# Side-chain substitutions in a minibinder against a DinB-like protein

The target was a DinB-like domain-containing protein from Paenibacillus. Its binding site combined helices bearing histidines and hydrophobic side chains with several flanking loops.

Target sequence: MSDLFIFGLFERTRKSILGYTAELTPEQRSIVPTGFNNNIHWQLGHIMVVTDMILFGFSGKSGEVPAEYKTFFGPGTKPADWTTEAPAWEELLDLFAKQTHLVRETFAGQINEPVVNKENFAKADTIGDLLELNTMHESSHSGMVNAMSKLVKQA

The starting design was a helical minibinder of 89 residues: SMKEKLRKYLKSLEDYFEKNGPEENALATEYAAEYLIEVTSDLKRKGEVSPDKADEILAALRNVMFKFDPEKLESGKKTVLDAARKLIS

Backbone model:
Amino acid sequence: MSDLFIFGLFERTRKSILGYTAELTPEQRSIVPTGFNNNIHWQLGHIMVVTDMILFGFSGKSGEVPAEYKTFFGPGTKPADWTTEAPAWEELLDLFAKQTHLVRETFAGQINEPVVNKENFAKADTIGDLLELNTMHESSHSGMVNAMSKLVKQA
Amino acid sequence: SMKEKLRKYLKSLEDYFEKNGPEENALATEYAAEYLIEVTSDLKRKGEVSPDKADEILAALRNVMFKFDPEKLESGKKTVLDAARKLIS
Repeated sequence: MSDLFIFGLFERTRKSILGYTAELTPEQRSIVPTGFNNNIHWQLGHIMVVTDMILFGFSGKSGEVPAEYKTFFGPGTKPADWTTEAPAWEELLDLFAKQTHLVRETFAGQINEPVVNKENFAKADTIGDLLELNTMHESSHSGMVNAMSKLVKQA
Repeated sequence: SMKEKLRKYLKSLEDYFEKNGPEENALATEYAAEYLIEVTSDLKRKGEVSPDKADEILAALRNVMFKFDPEKLESGKKTVLDAARKLIS
């Protein structure tokens, strides 16, 4: 019962991101707004890659994110450096939805279980700690996506 | 105290960077920037770090997190380590 709130918060954060981007054109999602070095297309991919690395990776599990996604969307990447075509937005949306369900399917009832990788940089002790940290990271990106969507709609 | 917590955190982060590879360290750098932004903002609000010093640190951390392209992992790692050191001093 206690884990219902944190999964709900995670899922609501993802719903907000989808809402902010729902009516954007491919051109709008590709714009790199002033003050950023990335775009909304990158943001969606980045959110998925980091969830795979933190929540699934530190738990010793696979989040089923294709390995090549790190090249496009991992920490320290940016769209200006892409040398091949990034995975399509529609593919990202499908995997985003699947990952959201997989998080609950994998970790429901386990939030008090210890983290497999105790030497993680975040000093997380439990799966619940990882989910909280990942949700904080996604919330930061949700705020960025909200601002970016407004900027690209005005352009 | 916050300085004692930051000293322990700095040591832990340095140790992590030495034990791990580029992918792990890129992720740790992003999360460290996030954490240190929160700490710096809190210390600024409480008057425990001058606004000028806090704003300099925040600008560097935000470049790691949100708008700067850390093409080199070592530059990002240096930025977060230096931020922690400045907050401790």

All structures and effects on binding described here were computed rather than measured. Each variant was made from, and compared with, the best design so far.

## A28W + K67T

With A28W + K67T, the binder was predicted to engage the target less well. Binder A28, in helix 2, had rested against target F121, and binder K67, in helix 3, against target G35. The variant could not be placed reliably. Tryptophan may have been too bulky, although its effect was not isolated.

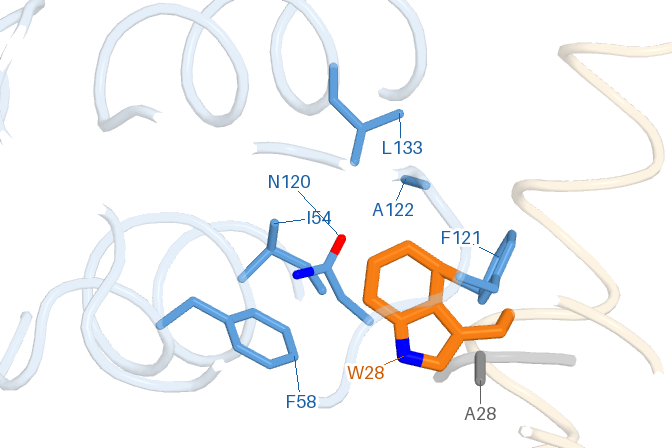
Binder A28W near target I54, F121 and L133, with the old side chain gray, the new one orange and target residues blue. Dashes in these pictures mark polar contacts in a single prediction; the text follows the consensus of the predictions, so the two can differ.

## E30F + D69P

With E30F + D69P in place, the modelled binder underperformed the starting design. Binder E30, in helix 2, had hydrogen-bonded to target H46, H137 and H141, while the binder's loop residue D69 formed a salt bridge with target K78. Neither new side chain could supply those polar interactions, and no dependable binding geometry emerged.

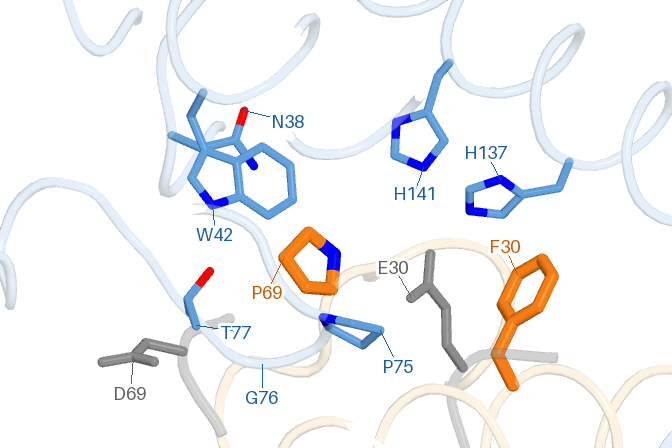
Binder E30F + D69P near target P75, G76, H137 and H141.

## Y31L + D69S

The next pair was Y31L + D69S. It improved predicted binding and was carried forward. In helix 2, leucine kept tyrosine's contacts with target I54, F121, L133 and H137, though not V50. Serine touched target K78 without the salt bridge.

Binder Y9 and L13 now reached target F121, and binder S12 hydrogen-bonded to its backbone, while binder L27 lost target I54 and F121. The smaller leucine may have let helix 1 settle closer, but neither substitution was tested alone.

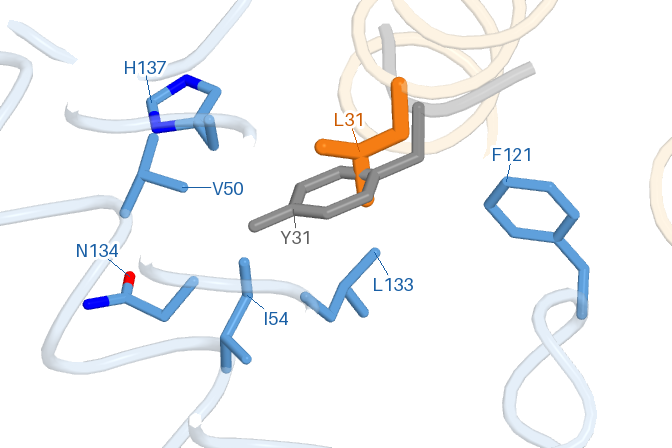
Binder Y31L among target V50, I54, F121, L133 and H137.

## A28V + E34H

Taking on A28V + E34H was expected to impair binding. Both helix 2 positions kept their partners: target F121 for valine, and target H137 and S140 for histidine, which added a hydrogen bond to S140. However, binder S12 lost its bond to the target backbone, and binder E23 its packing against target K70. Extra bulk at position 28 may have disturbed the fit.

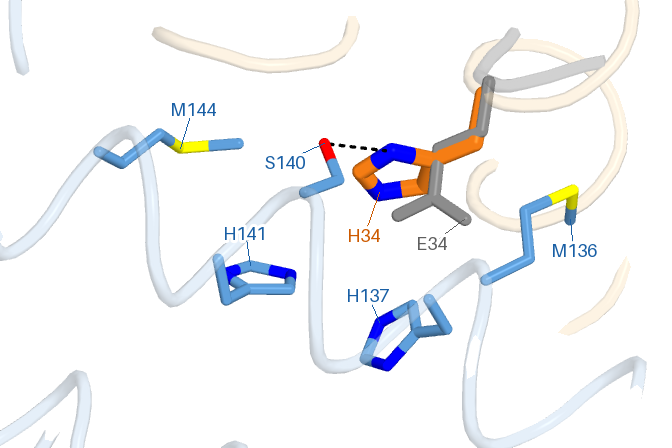
Binder E34H near target M136, H137 and S140.

## Y16E + F66R

Carrying Y16E + F66R, the binder was predicted to match the best design so far, which was retained. In helix 1, position 16 kept target F121 but lost E119 and N120. In helix 3, arginine kept the contact with target F36 and the backbone hydrogen bond to N37, but lost M144. The missing contacts apparently mattered little or were offset.

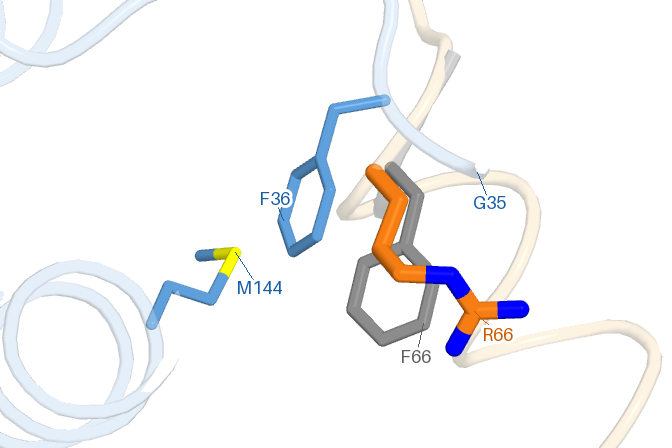
Binder F66R near target G35, F36 and M144.

## K19D + E23I

Next came K19D + E23I, which greatly weakened predicted binding. Binder K19, in helix 1, had only grazed target E119, whereas binder E23, in helix 2, had formed a salt bridge with target K70. The new complex was uncertain. Losing that bridge or placing an acid near target E119 could each have contributed.

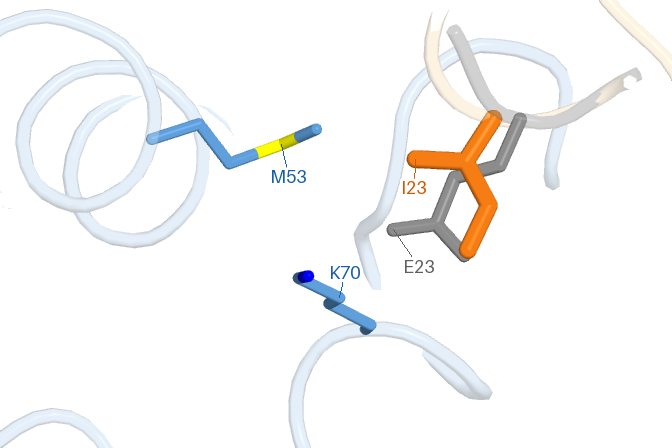
Binder E23I, laid onto the earlier design's pose, near target M53 and K70.

## F17L

On acquiring F17L, the binder was expected to bind about as well as before. Neither side chain at this helix 1 position made lasting contact with the target, which probably explained the tolerance. Binder M65 lost its contact with target M144 at no evident cost. The substitution was not kept.

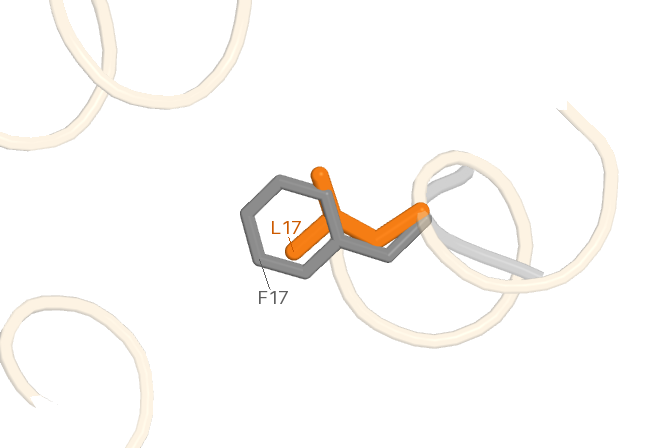
Binder F17L, with no target residue close enough to be drawn.

## E71K

With E71K in place, predicted binding fell far below that of the best design so far. Binder E71, in the loop after helix 3, had formed a salt bridge with target K78, despite lying near the acidic target D81. The variant had no trustworthy placement, suggesting that exchanging attraction to K78 for repulsion outweighed any relief near D81.

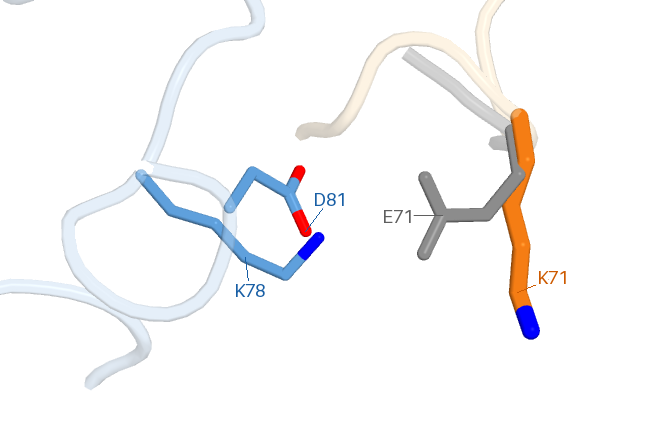
Binder E71K near target K78 and D81.

## M65A + F66Q

Another variant combined M65A + F66Q in helix 3. It left predicted binding about the same and was set aside. Alanine only brushed target M144, where methionine had packed. Glutamine still met target F36 but lost M144 and the backbone bond with N37. Hydrophobic cover of target M144 therefore seemed dispensable.

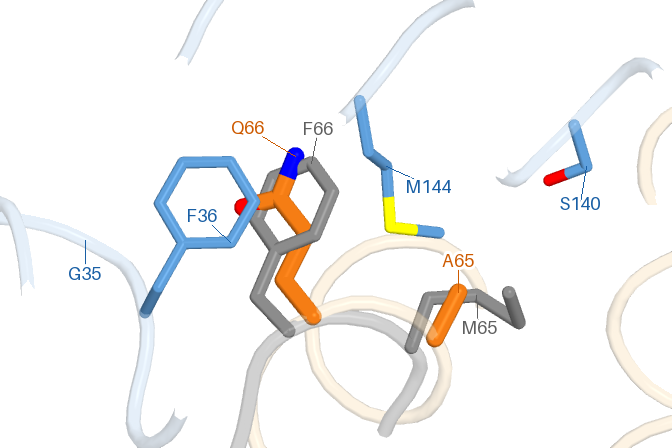
Binder M65A + F66Q near target G35, F36, S140 and M144.

## L31H + K67L

Introducing L31H + K67L was predicted to impair engagement severely. Binder L31 had nestled among target I54, F121, L133 and H137, a largely hydrophobic setting probably ill suited to polar histidine. Binder K67 had lain against target G35 and F36, its backbone bonded to N37. No reliable complex resulted, and the two effects could not be separated.

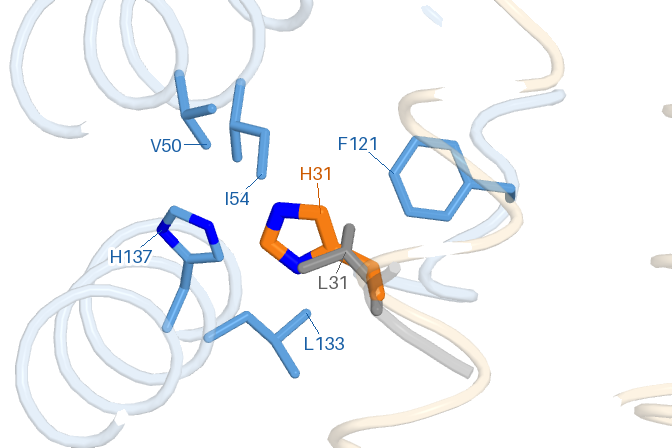
Binder L31H among target I54, F121, L133 and H137.

## L27F + K67N

With L27F + K67N, the binder trailed the best design so far in predicted binding. In helix 2, phenylalanine kept target M53 and P75 but traded V50 for I54 and F58. Asparagine only skimmed target G35, F36 and N37, without the former backbone bond. Binder Y16 and E23 also lost some packing, so the new aromatic contacts may have come with a poorer overall fit.

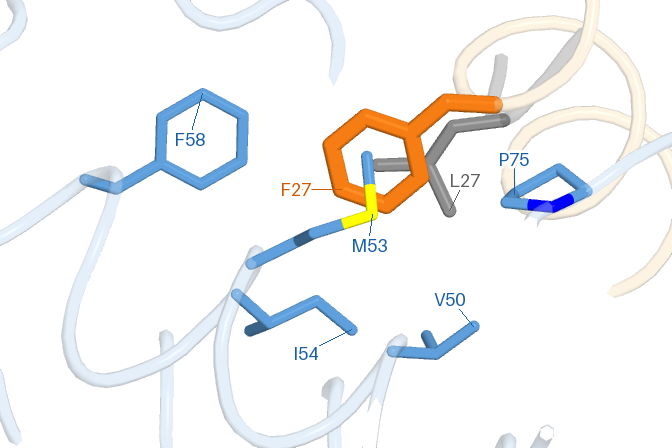
Binder L27F among target V50, M53, I54, F58 and P75.

## E38L + F66R

The following pair, E38L + F66R, strengthened predicted binding and was adopted. Binder E38, in helix 2, had scarcely reached target M136, whereas leucine packed against it, a natural pairing of nonpolar side chains. Arginine again kept target F36 and N37 while releasing M144. The leucine contact offered a plausible explanation, although no variant isolated it.

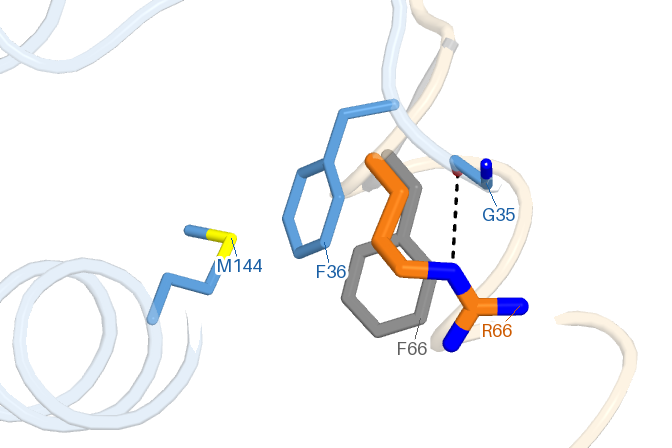
Binder F66R beside target G35, F36 and M144.

## E30Y + R66H

A binder given E30Y + R66H was expected to engage the target far more weakly. Tyrosine removed the carboxylate that had bonded to target H46, H137 and H141, and histidine replaced the arginine beside target F36. As with the earlier variant containing E30F, no convincing arrangement was found. Both results suggested that an aromatic ring suited the histidine cluster poorly, though each involved a second substitution.

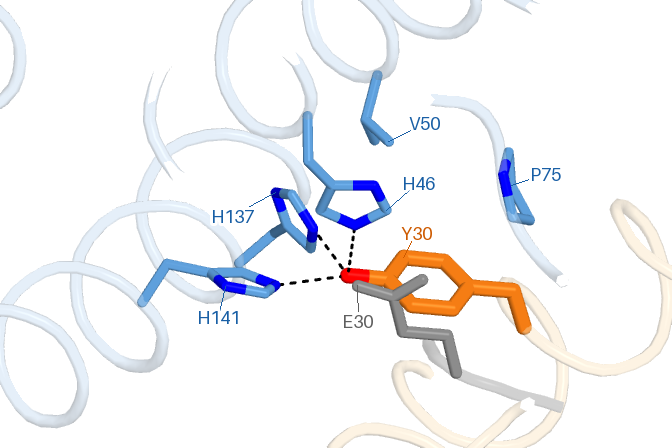
Binder E30Y near target H46, H137 and H141.

## Y9L + E34Y

With Y9L + E34Y in place, the modelled binder underperformed the best design so far. In helix 1, leucine hardly reached target F121, against which tyrosine had rested. At position 34, tyrosine kept target M136 and S140 but lost H137. A new hydrogen bond from the backbone of binder R66 to target N38 apparently did not compensate.

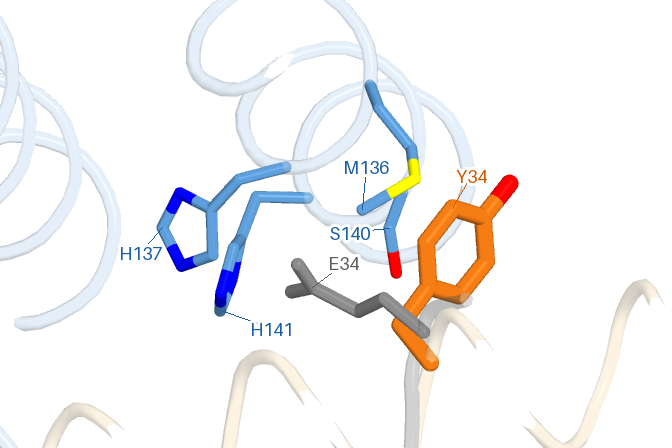
Binder E34Y near target M136, H137, S140 and H141.

## Y16N

The single substitution Y16N made little difference to predicted binding and was not retained. Asparagine kept target F121 but lost N120, while the backbone of binder R66 gained a bond to target N38. As the variant containing Y16E had suggested, position 16 did not seem to require a ring.

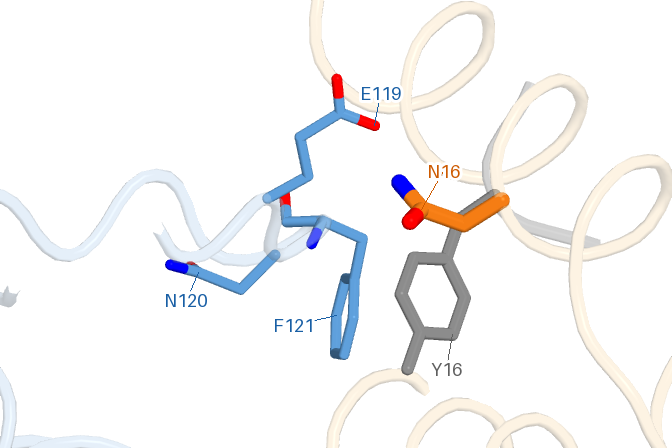
Binder Y16N near target E119, N120 and F121.

## N20K + K67Q

Taking on N20K + K67Q was predicted to enhance engagement, and both were carried forward. Binder N20, in the loop after helix 1, had lacked a stable partner, whereas the longer, positive lysine formed a salt bridge with target E119. Glutamine preserved the backbone bond to target N37 and added hydrogen bonds to the backbone of G35 and F36. Either substitution, or both, could have helped.

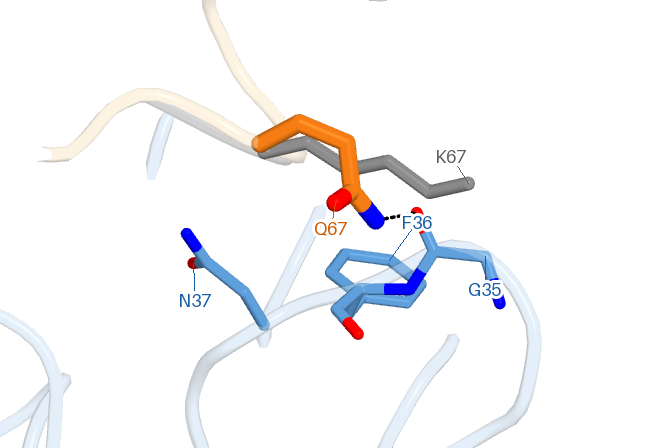
Binder K67Q near target G35, F36 and N37.

## P70M

With P70M in place, the binder was predicted to outbind the best design so far by a wide margin, and the substitution was kept. Both side chains at this loop position lay against target G76, but methionine also made a backbone-to-backbone hydrogen bond with it. Proline lacks an amide hydrogen and restricts the backbone, so its removal probably allowed the two loops to pair.

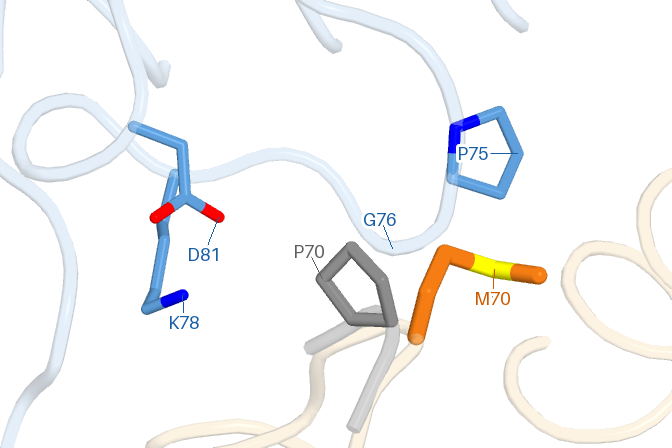
Binder P70M near target P75, G76, K78 and D81.

## N20K + Y31L + E38L + F66R + K67Q + D69S + P70M

The best design overall combined these substitutions. It had a confidently modelled interface and far better predicted binding than the start.

Final sequence: SMKEKLRKYLKSLEDYFEKKGPEENALATELAAEYLILVTSDLKRKGEVSPDKADEILAALRNVMRQFSMEKLESGKKTVLDAARKLIS

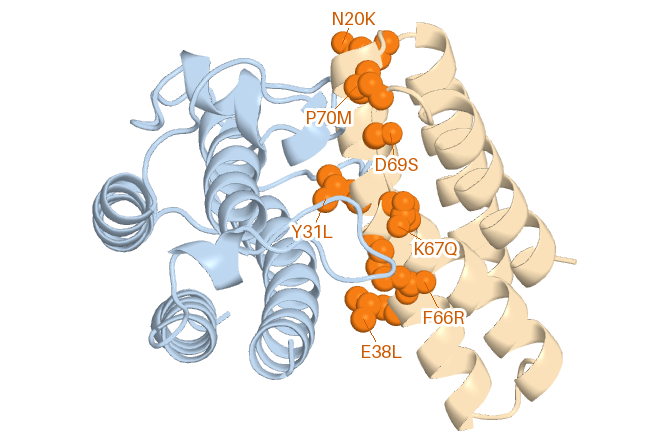
The final complex, with the target pale blue, the binder pale orange and side chains that differ from the start as orange spheres.

The predictions favored an interface built on binder helix 2: glutamate at position 30 facing the target's histidines, leucine at 31 in the adjacent hydrophobic patch, and leucine at 38 against target M136. Binder Y9, S12, L13 and a small A28 surrounded target F121. At the edges, they favored complementary charges, with binder K20, E23 and E71 for target E119, K70 and K78 respectively, and hydrogen bonds to the target's loop backbones from binder Q67 and M70. Binder positions 16, 17, 65 and 66 were comparatively tolerant.

The clearest features to avoid were lysine at binder position 71 and proline at 70, each isolated by a single substitution. Paired substitutions argued more tentatively against added bulk at 27 or 28, aromatic rings at 30 or 34, histidine at 31, and loss of the acid at 23.